The target is a VRR-NUC domain-containing protein: MEKDIERWLGNQLKKLGCIYMKFVSPGNDGVPDRIIVLPGGGVLFVELKDTTGKLMANQRVQISRLRKQGALVFVVTGMSDAKLFVEDMERAIHGLSSTRVPKHCNTTNH

Our starting nanobody, numbered sequentially rather than by an antibody scheme, is: EVQLVESGGGVVQPGGSLRLSCAASGFISKFSILSWVRQAPGKGPEWVSRIHLDSGNTYYADSVKGRFTISRDNSKNTLYLQMNSLRPEDTALYYCARWIAGYPVLSSSSQGTLVTVSS

This is the structural model for those sequences.
Amino acid sequence: MEKDIERWLGNQLKKLGCIYMKFVSPGNDGVPDRIIVLPGGGVLFVELKDTTGKLMANQRVQISRLRKQGALVFVVTGMSDAKLFVEDMERAIHGLSSTRVPKHCNTTNH
Amino acid sequence: EVQLVESGGGVVQPGGSLRLSCAASGFISKFSILSWVRQAPGKGPEWVSRIHLDSGNTYYADSVKGRFTISRDNSKNTLYLQMNSLRPEDTALYYCARWIAGYPVLSSSSQGTLVTVSS
């Protein structure tokens, strides 16, 4: 079930022009399963669960660490979440291509 | 298409308060991230705040921490920015936007709402 959701999600994100890769960090158990690179170079992480899957304690710690640094981390649970995530990403990616804001015009602290 | 329309700007004195609204229409999900961006006259855009709809987590630029509060009313599909202790340097055109992987993206319907802080 999780394998089926993962395959479907990866195919949909690749159709949107994303890079979709496994994320592994030796010595940092519980990091999110996937790293996604959007058109334009933005990076986000996904932890994928089937409908019965729960976050383990080490996963919650790593997700919290990443979020505190401002990283985008999404927990996608089941096929219904995966479909919402793809639709949200599609609209976000389409909006990016239609704006005039420079992609590297960063409004966060440097 | 997501459409984001700002309102609530105006002229206030230093130390005053103002609440901006952003009406959202179209597709918004629990995975959406909504934000406020501002642009002062003659300057580049500056990110102000964002809210992650899946967690409710909020983030602020250092220049506004403790003074501004971002929030959302899910029942009205509306994003707010409560601005307290306003300073002249807060004068800007304020936009609401979707946040995508490190930067805000304005909708084609965004016109901004002007906030002027002067004595």

All structures and changes in binding here are computed, not measured.

## Round 1: S32K

We begin in the binder's first recognition loop, CDR1, where S32 hydrogen-bonds to the target's D88. S32K is predicted to destabilize the complex severely, leaving no reliable pose. Lysine complements the acid's charge, but is probably too long for this spot.

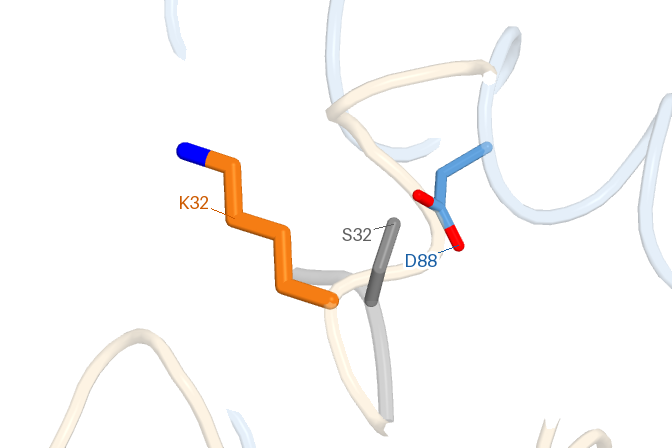
S32K overlaid on the baseline pose near target D88, with the old side chain gray, the new one orange and the target blue. Only one of the repeated predictions is pictured each time, with dashes for its possible hydrogen bonds; the discussion ignores those that don't recur across predictions.

## Round 2: F31Y/V105I

Binder F31 lies against target F74, V76, D81, L84, F85 and D88, while V105, in CDR3, meets target G95, L96 and T99. With both mutations, predicted binding is weaker. The binder's placement becomes uncertain, and we cannot blame either mutation alone.

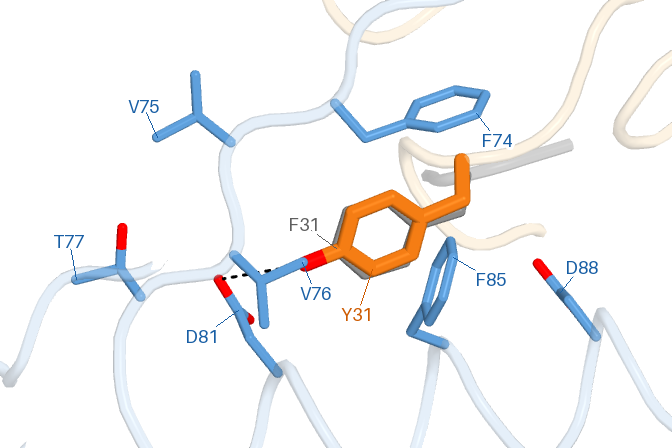
F31Y with target F74, V75, V76, T77, D81, F85 and D88.

## Round 3: S29H/S32R

Both of these CDR1 serines hydrogen-bond to target D88. The variant comes out behind in the prediction, without a dependable pose. Bulkier side chains may be unable to reproduce those close bonds.

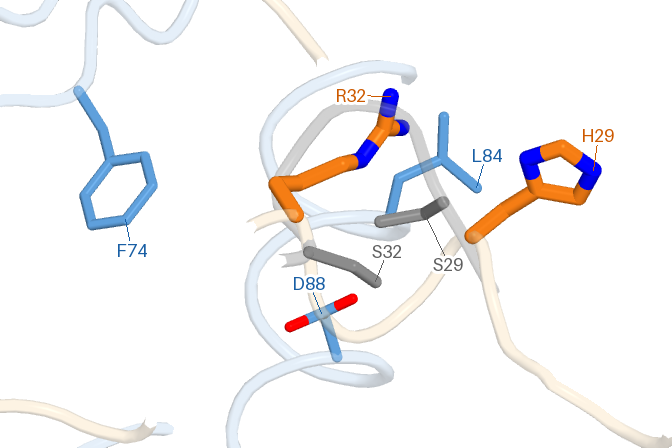
S29H/S32R overlaid on the baseline pose, with target F74, L84 and D88.

## Round 4: R50L

Binder R50, at the edge of CDR2, only grazes target G70. Leucine here makes a poorer predicted binder with no clear placement, which so faint a contact does not explain. The starting design remains our baseline.

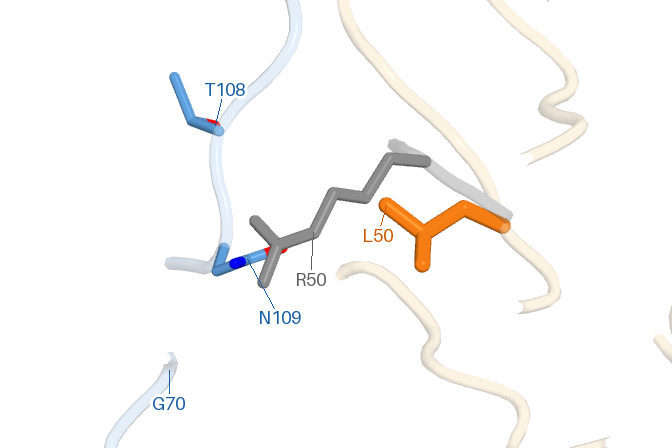
R50L with target G70, T108 and N109.

## Round 5: I100L/A101P

In CDR3, I100 rests on target A92, and A101 on target G42. The modelled interface improves, and the pair joins the baseline.

The pose shifts. L100 now reaches target L38, M89, A92, I93 and L96, and P101 meets target L38, G42 and L72. Elsewhere, binder D54, Y59 and Y103 gain contacts, while W99 and V105 lose some. Leucine may fit this hydrophobic patch better while proline stiffens the loop, but we cannot divide the credit.

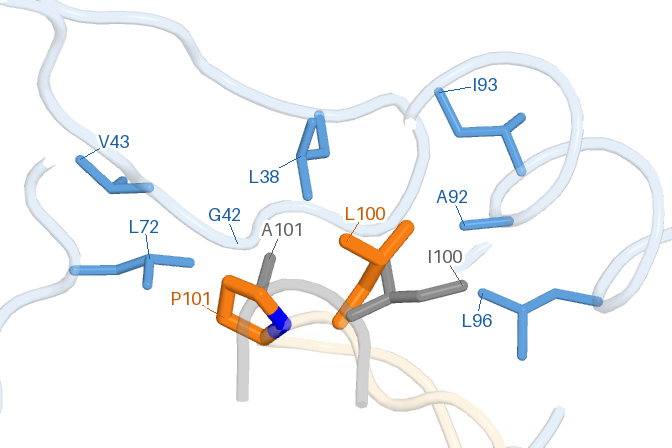
I100L/A101P with target L38, G42, V43, L72, A92, I93 and L96.

## Round 6: F31Y/I33V/P104V

Binder F31 covers the patch around target F74 and F85, I33 touches target L72, and P104 meets target V101 and C105. Together, the mutations are predicted to stabilize the complex, so all carry forward.

Y31 keeps the aromatic packing and hydrogen-bonds to target D81. V33 still touches target L72, and V104 retains target C105. The new bond is a plausible contributor, suggesting that V105I was the burden in round 2, though neither round isolates tyrosine.

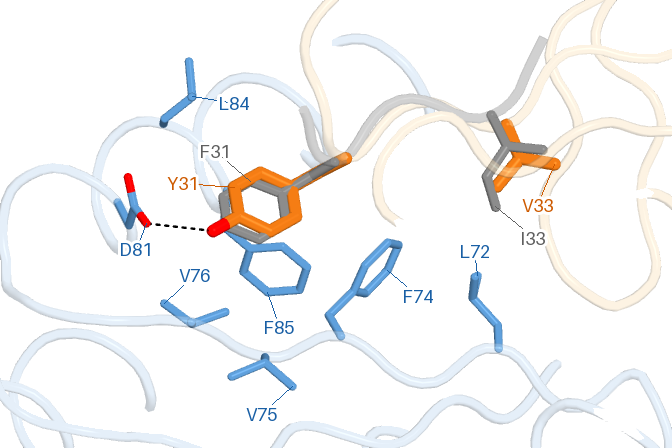
F31Y/I33V with target L72, F74, V75, V76, D81, L84 and F85.

## Round 7: V104P

Now binder V104, which touches target C105, returns to proline. Predicted binding is stronger, and this becomes the baseline. P104 has no consistent target contact, and binder V105 and S110 lose contacts, so the contacts offer no explanation. Proline may favor a useful CDR3 shape.

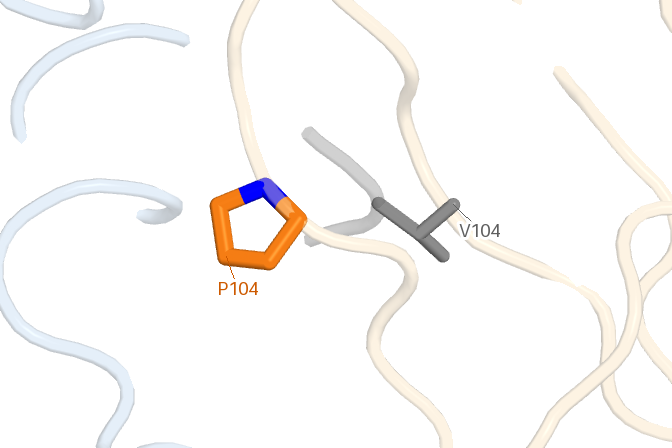
V104P, with the previous binder overlaid on the new pose and no target residue near enough to draw.

## Round 8: S32G/S107D/S108G

Binder S32 bonds to target D88. At the end of CDR3, S107 has no lasting partner and S108 brushes target T99 and R100. The modelled interface deteriorates sharply, and no trustworthy pose emerges. Losing the S32 hydroxyl is a likely cause, although the other mutations may contribute.

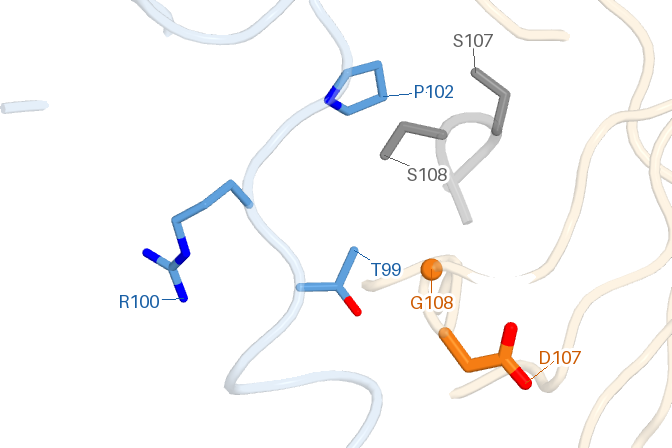
S107D/S108G overlaid on the baseline pose, with target T99, R100 and P102.

## Round 9: H52D

In CDR2, H52 leans on target L72. Aspartate comes out ahead in the prediction and enters the baseline. D52 keeps that contact, while neighboring D54 gains a hydrogen bond to the backbone of target V75. Perhaps the smaller residue lets the loop settle against that strand.

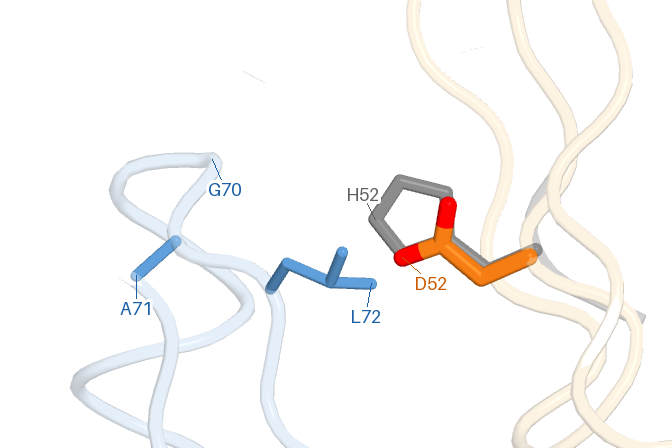
H52D with target G70, A71 and L72.

## Round 10: Y59Q

Binder Y59, on the strand leaving CDR2, touches target R67 and G70 and bonds to R67's backbone. Predicted binding is essentially unchanged, so tyrosine stays. Glutamine preserves the bond and the G70 contact, and binder N57 now engages target R67, possibly compensating for the missing ring.

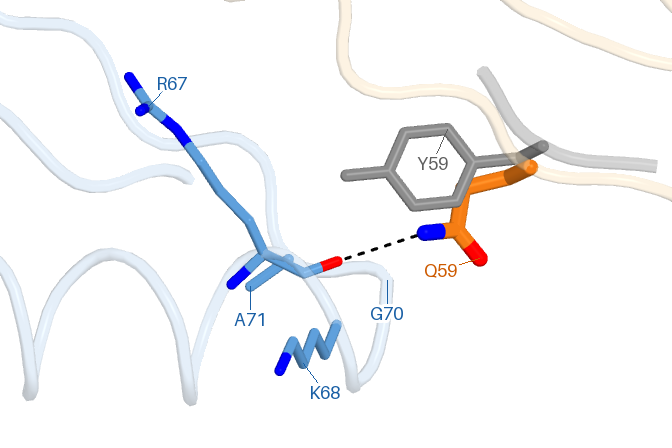
Y59Q with target R67, K68, G70 and A71.

## Round 11: S32Y

We return to binder S32 and its hydrogen bond to target D88. Tyrosine makes a far poorer predicted binder, with no settled pose. A hydroxyl alone seems insufficient: it probably has to sit on a short side chain.

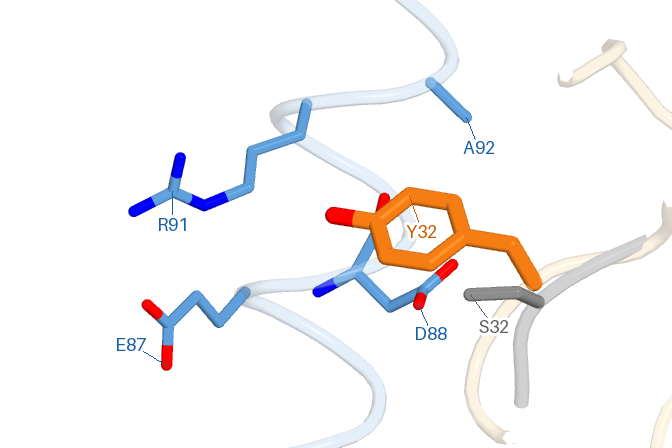
S32Y overlaid on the baseline pose, with target E87, D88, R91 and A92.

## Round 12: F27N/R98Q

In CDR1, F27 lies along the target helix at L84, E87, D88 and R91. R98, at the base of CDR3, forms a salt bridge with target D88 and touches A92. Predicted binding is much weaker, and the new contacts cannot be trusted. Removing either the broad ring or the charge could be responsible.

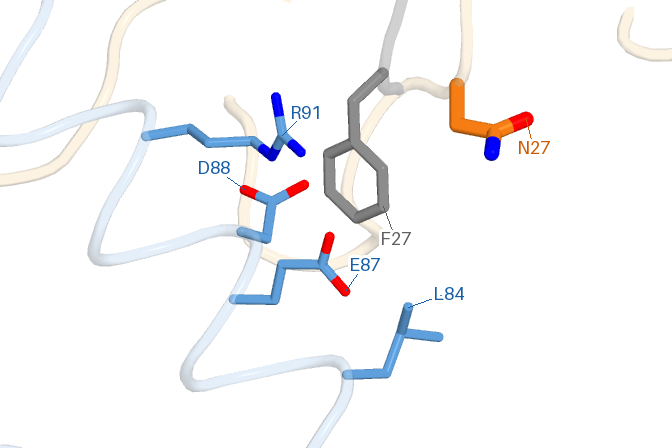
F27N overlaid on the baseline pose, with target L84, E87, D88 and R91.

## Round 13: Y31F/N57S/L106F

Binder Y31 now hydrogen-bonds to target D81 and the V75 backbone. N57 only skims target R67, as L106 does target L96 and T99. This combination is predicted to destabilize the complex.

F31 keeps the packing but loses both bonds, S57 remains marginal, and F106 meets target V101 and P102. The missing hydroxyl is the likeliest cause, consistent with round 6, though it is not tested alone.

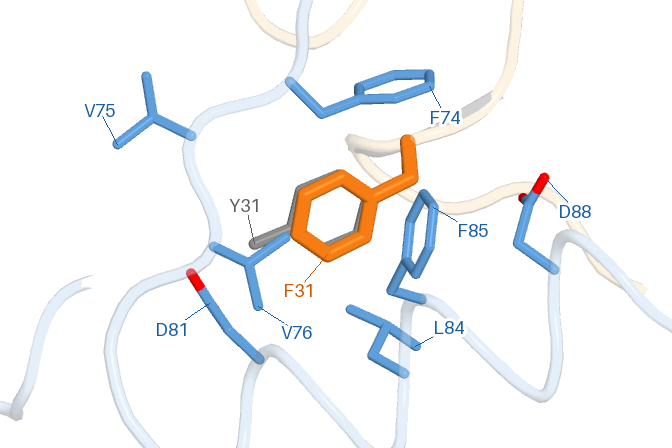
Y31F with target F74, V75, V76, D81, L84, F85 and D88.

## Round 14: D52M/L100Y/G102R

Binder D52 touches target L72, L100 occupies the patch around target M89, and G102 brushes target G40 through G42. The variant falls far behind in the prediction.

In a shifted pose, M52 adds target F74, while Y100 and R102 bond to the backbones of target P39 and G40, respectively. However, Y100 misses target M89, and binder V33 and D54 lose packing. The new bonds may not repay a disturbed hydrophobic fit.

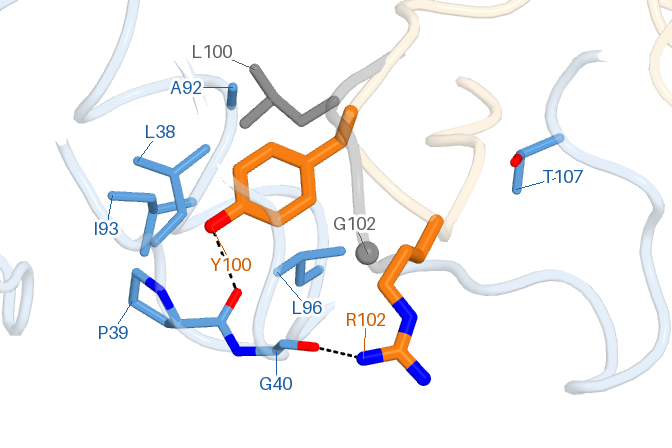
L100Y/G102R with target L38, P39, G40, A92, I93, L96 and T107.

## Round 15: S29F

Binder S29 nestles against target L84 and D88, hydrogen-bonding to the latter. With phenylalanine, the modelled interface deteriorates greatly and the pose is unresolved. The ring cannot supply serine's bond and probably crowds the helix.

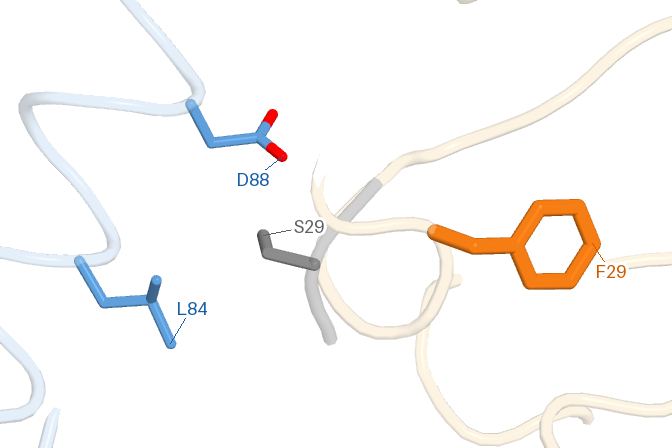
S29F overlaid on the baseline pose, with target L84 and D88.

## Round 16: R98V

Here binder R98, which pairs with target D88 and touches A92, changes alone. Valine is predicted to destabilize the complex heavily, giving no credible pose. A short, neutral side chain cannot make the salt bridge, a loss that could also explain round 12.

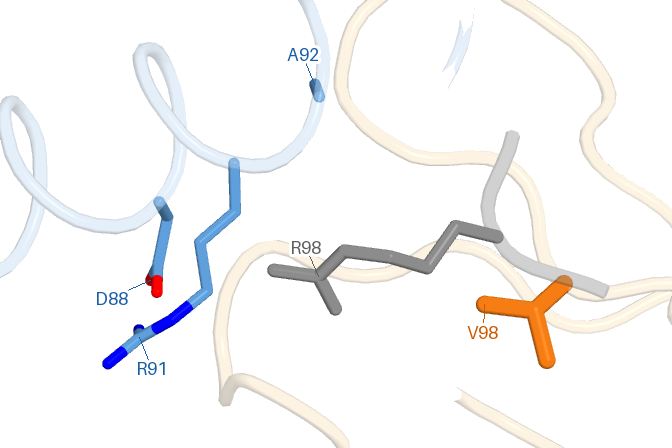
R98V with target D88, R91 and A92.

## Round 17: N57Y

In CDR2, N57 makes only glancing contact with target R67. Tyrosine comes out about level in the prediction, and the baseline stands. Y57 bonds to target S64 and lies against R67 and K68, but these presumably exposed contacts seem to add little.

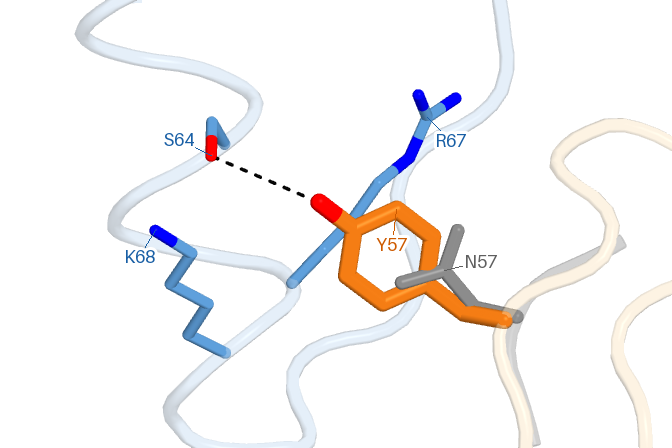
N57Y with target S64, R67 and K68.

## The resulting design

The best design carries F31Y/I33V/H52D/I100L/A101P and is a far better predicted binder than the start, with a confidently modelled interface: EVQLVESGGGVVQPGGSLRLSCAASGFISKYSVLSWVRQAPGKGPEWVSRIDLDSGNTYYADSVKGRFTISRDNSKNTLYLQMNSLRPEDTALYYCARWLPGYPVLSSSSQGTLVTVSS

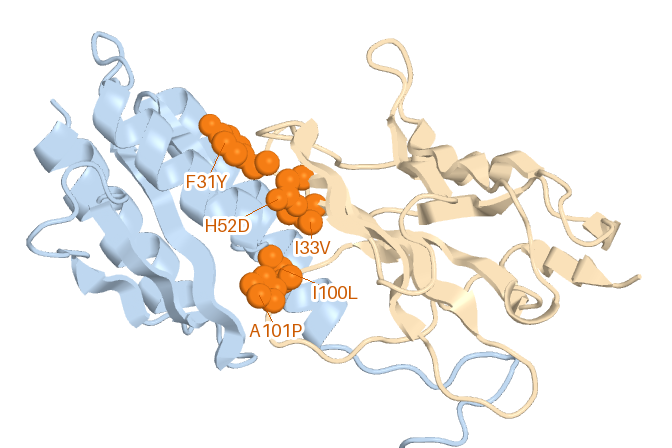
The final complex, with the target pale blue, the binder pale orange and side chains that differ from the start as orange spheres.

So what does this target want? Around its D88, the predictions favor small hydrogen-bonding serines at binder positions 29 and 32, with arginine at 98 supplying the opposite charge. Binder F27 covers the same helix, and K30 pairs with target D81. At binder position 31, tyrosine appears to suit both the hydrophobic surface and its polar rim.

On the patch spanning target L38, M89 and I93, the predictions favor leucine at binder position 100 together with proline at 101. They also prefer proline at binder position 104 and aspartate at 52, beside D54 and its salt bridge to target R67.

They argue against bulk at binder positions 29 and 32, against replacing R98 or R50 with aliphatic residues and, less certainly, against tyrosine at 100. Binder positions 57 and 59 tolerate the changes tried, and extra contacts alone do not ensure stronger predicted binding.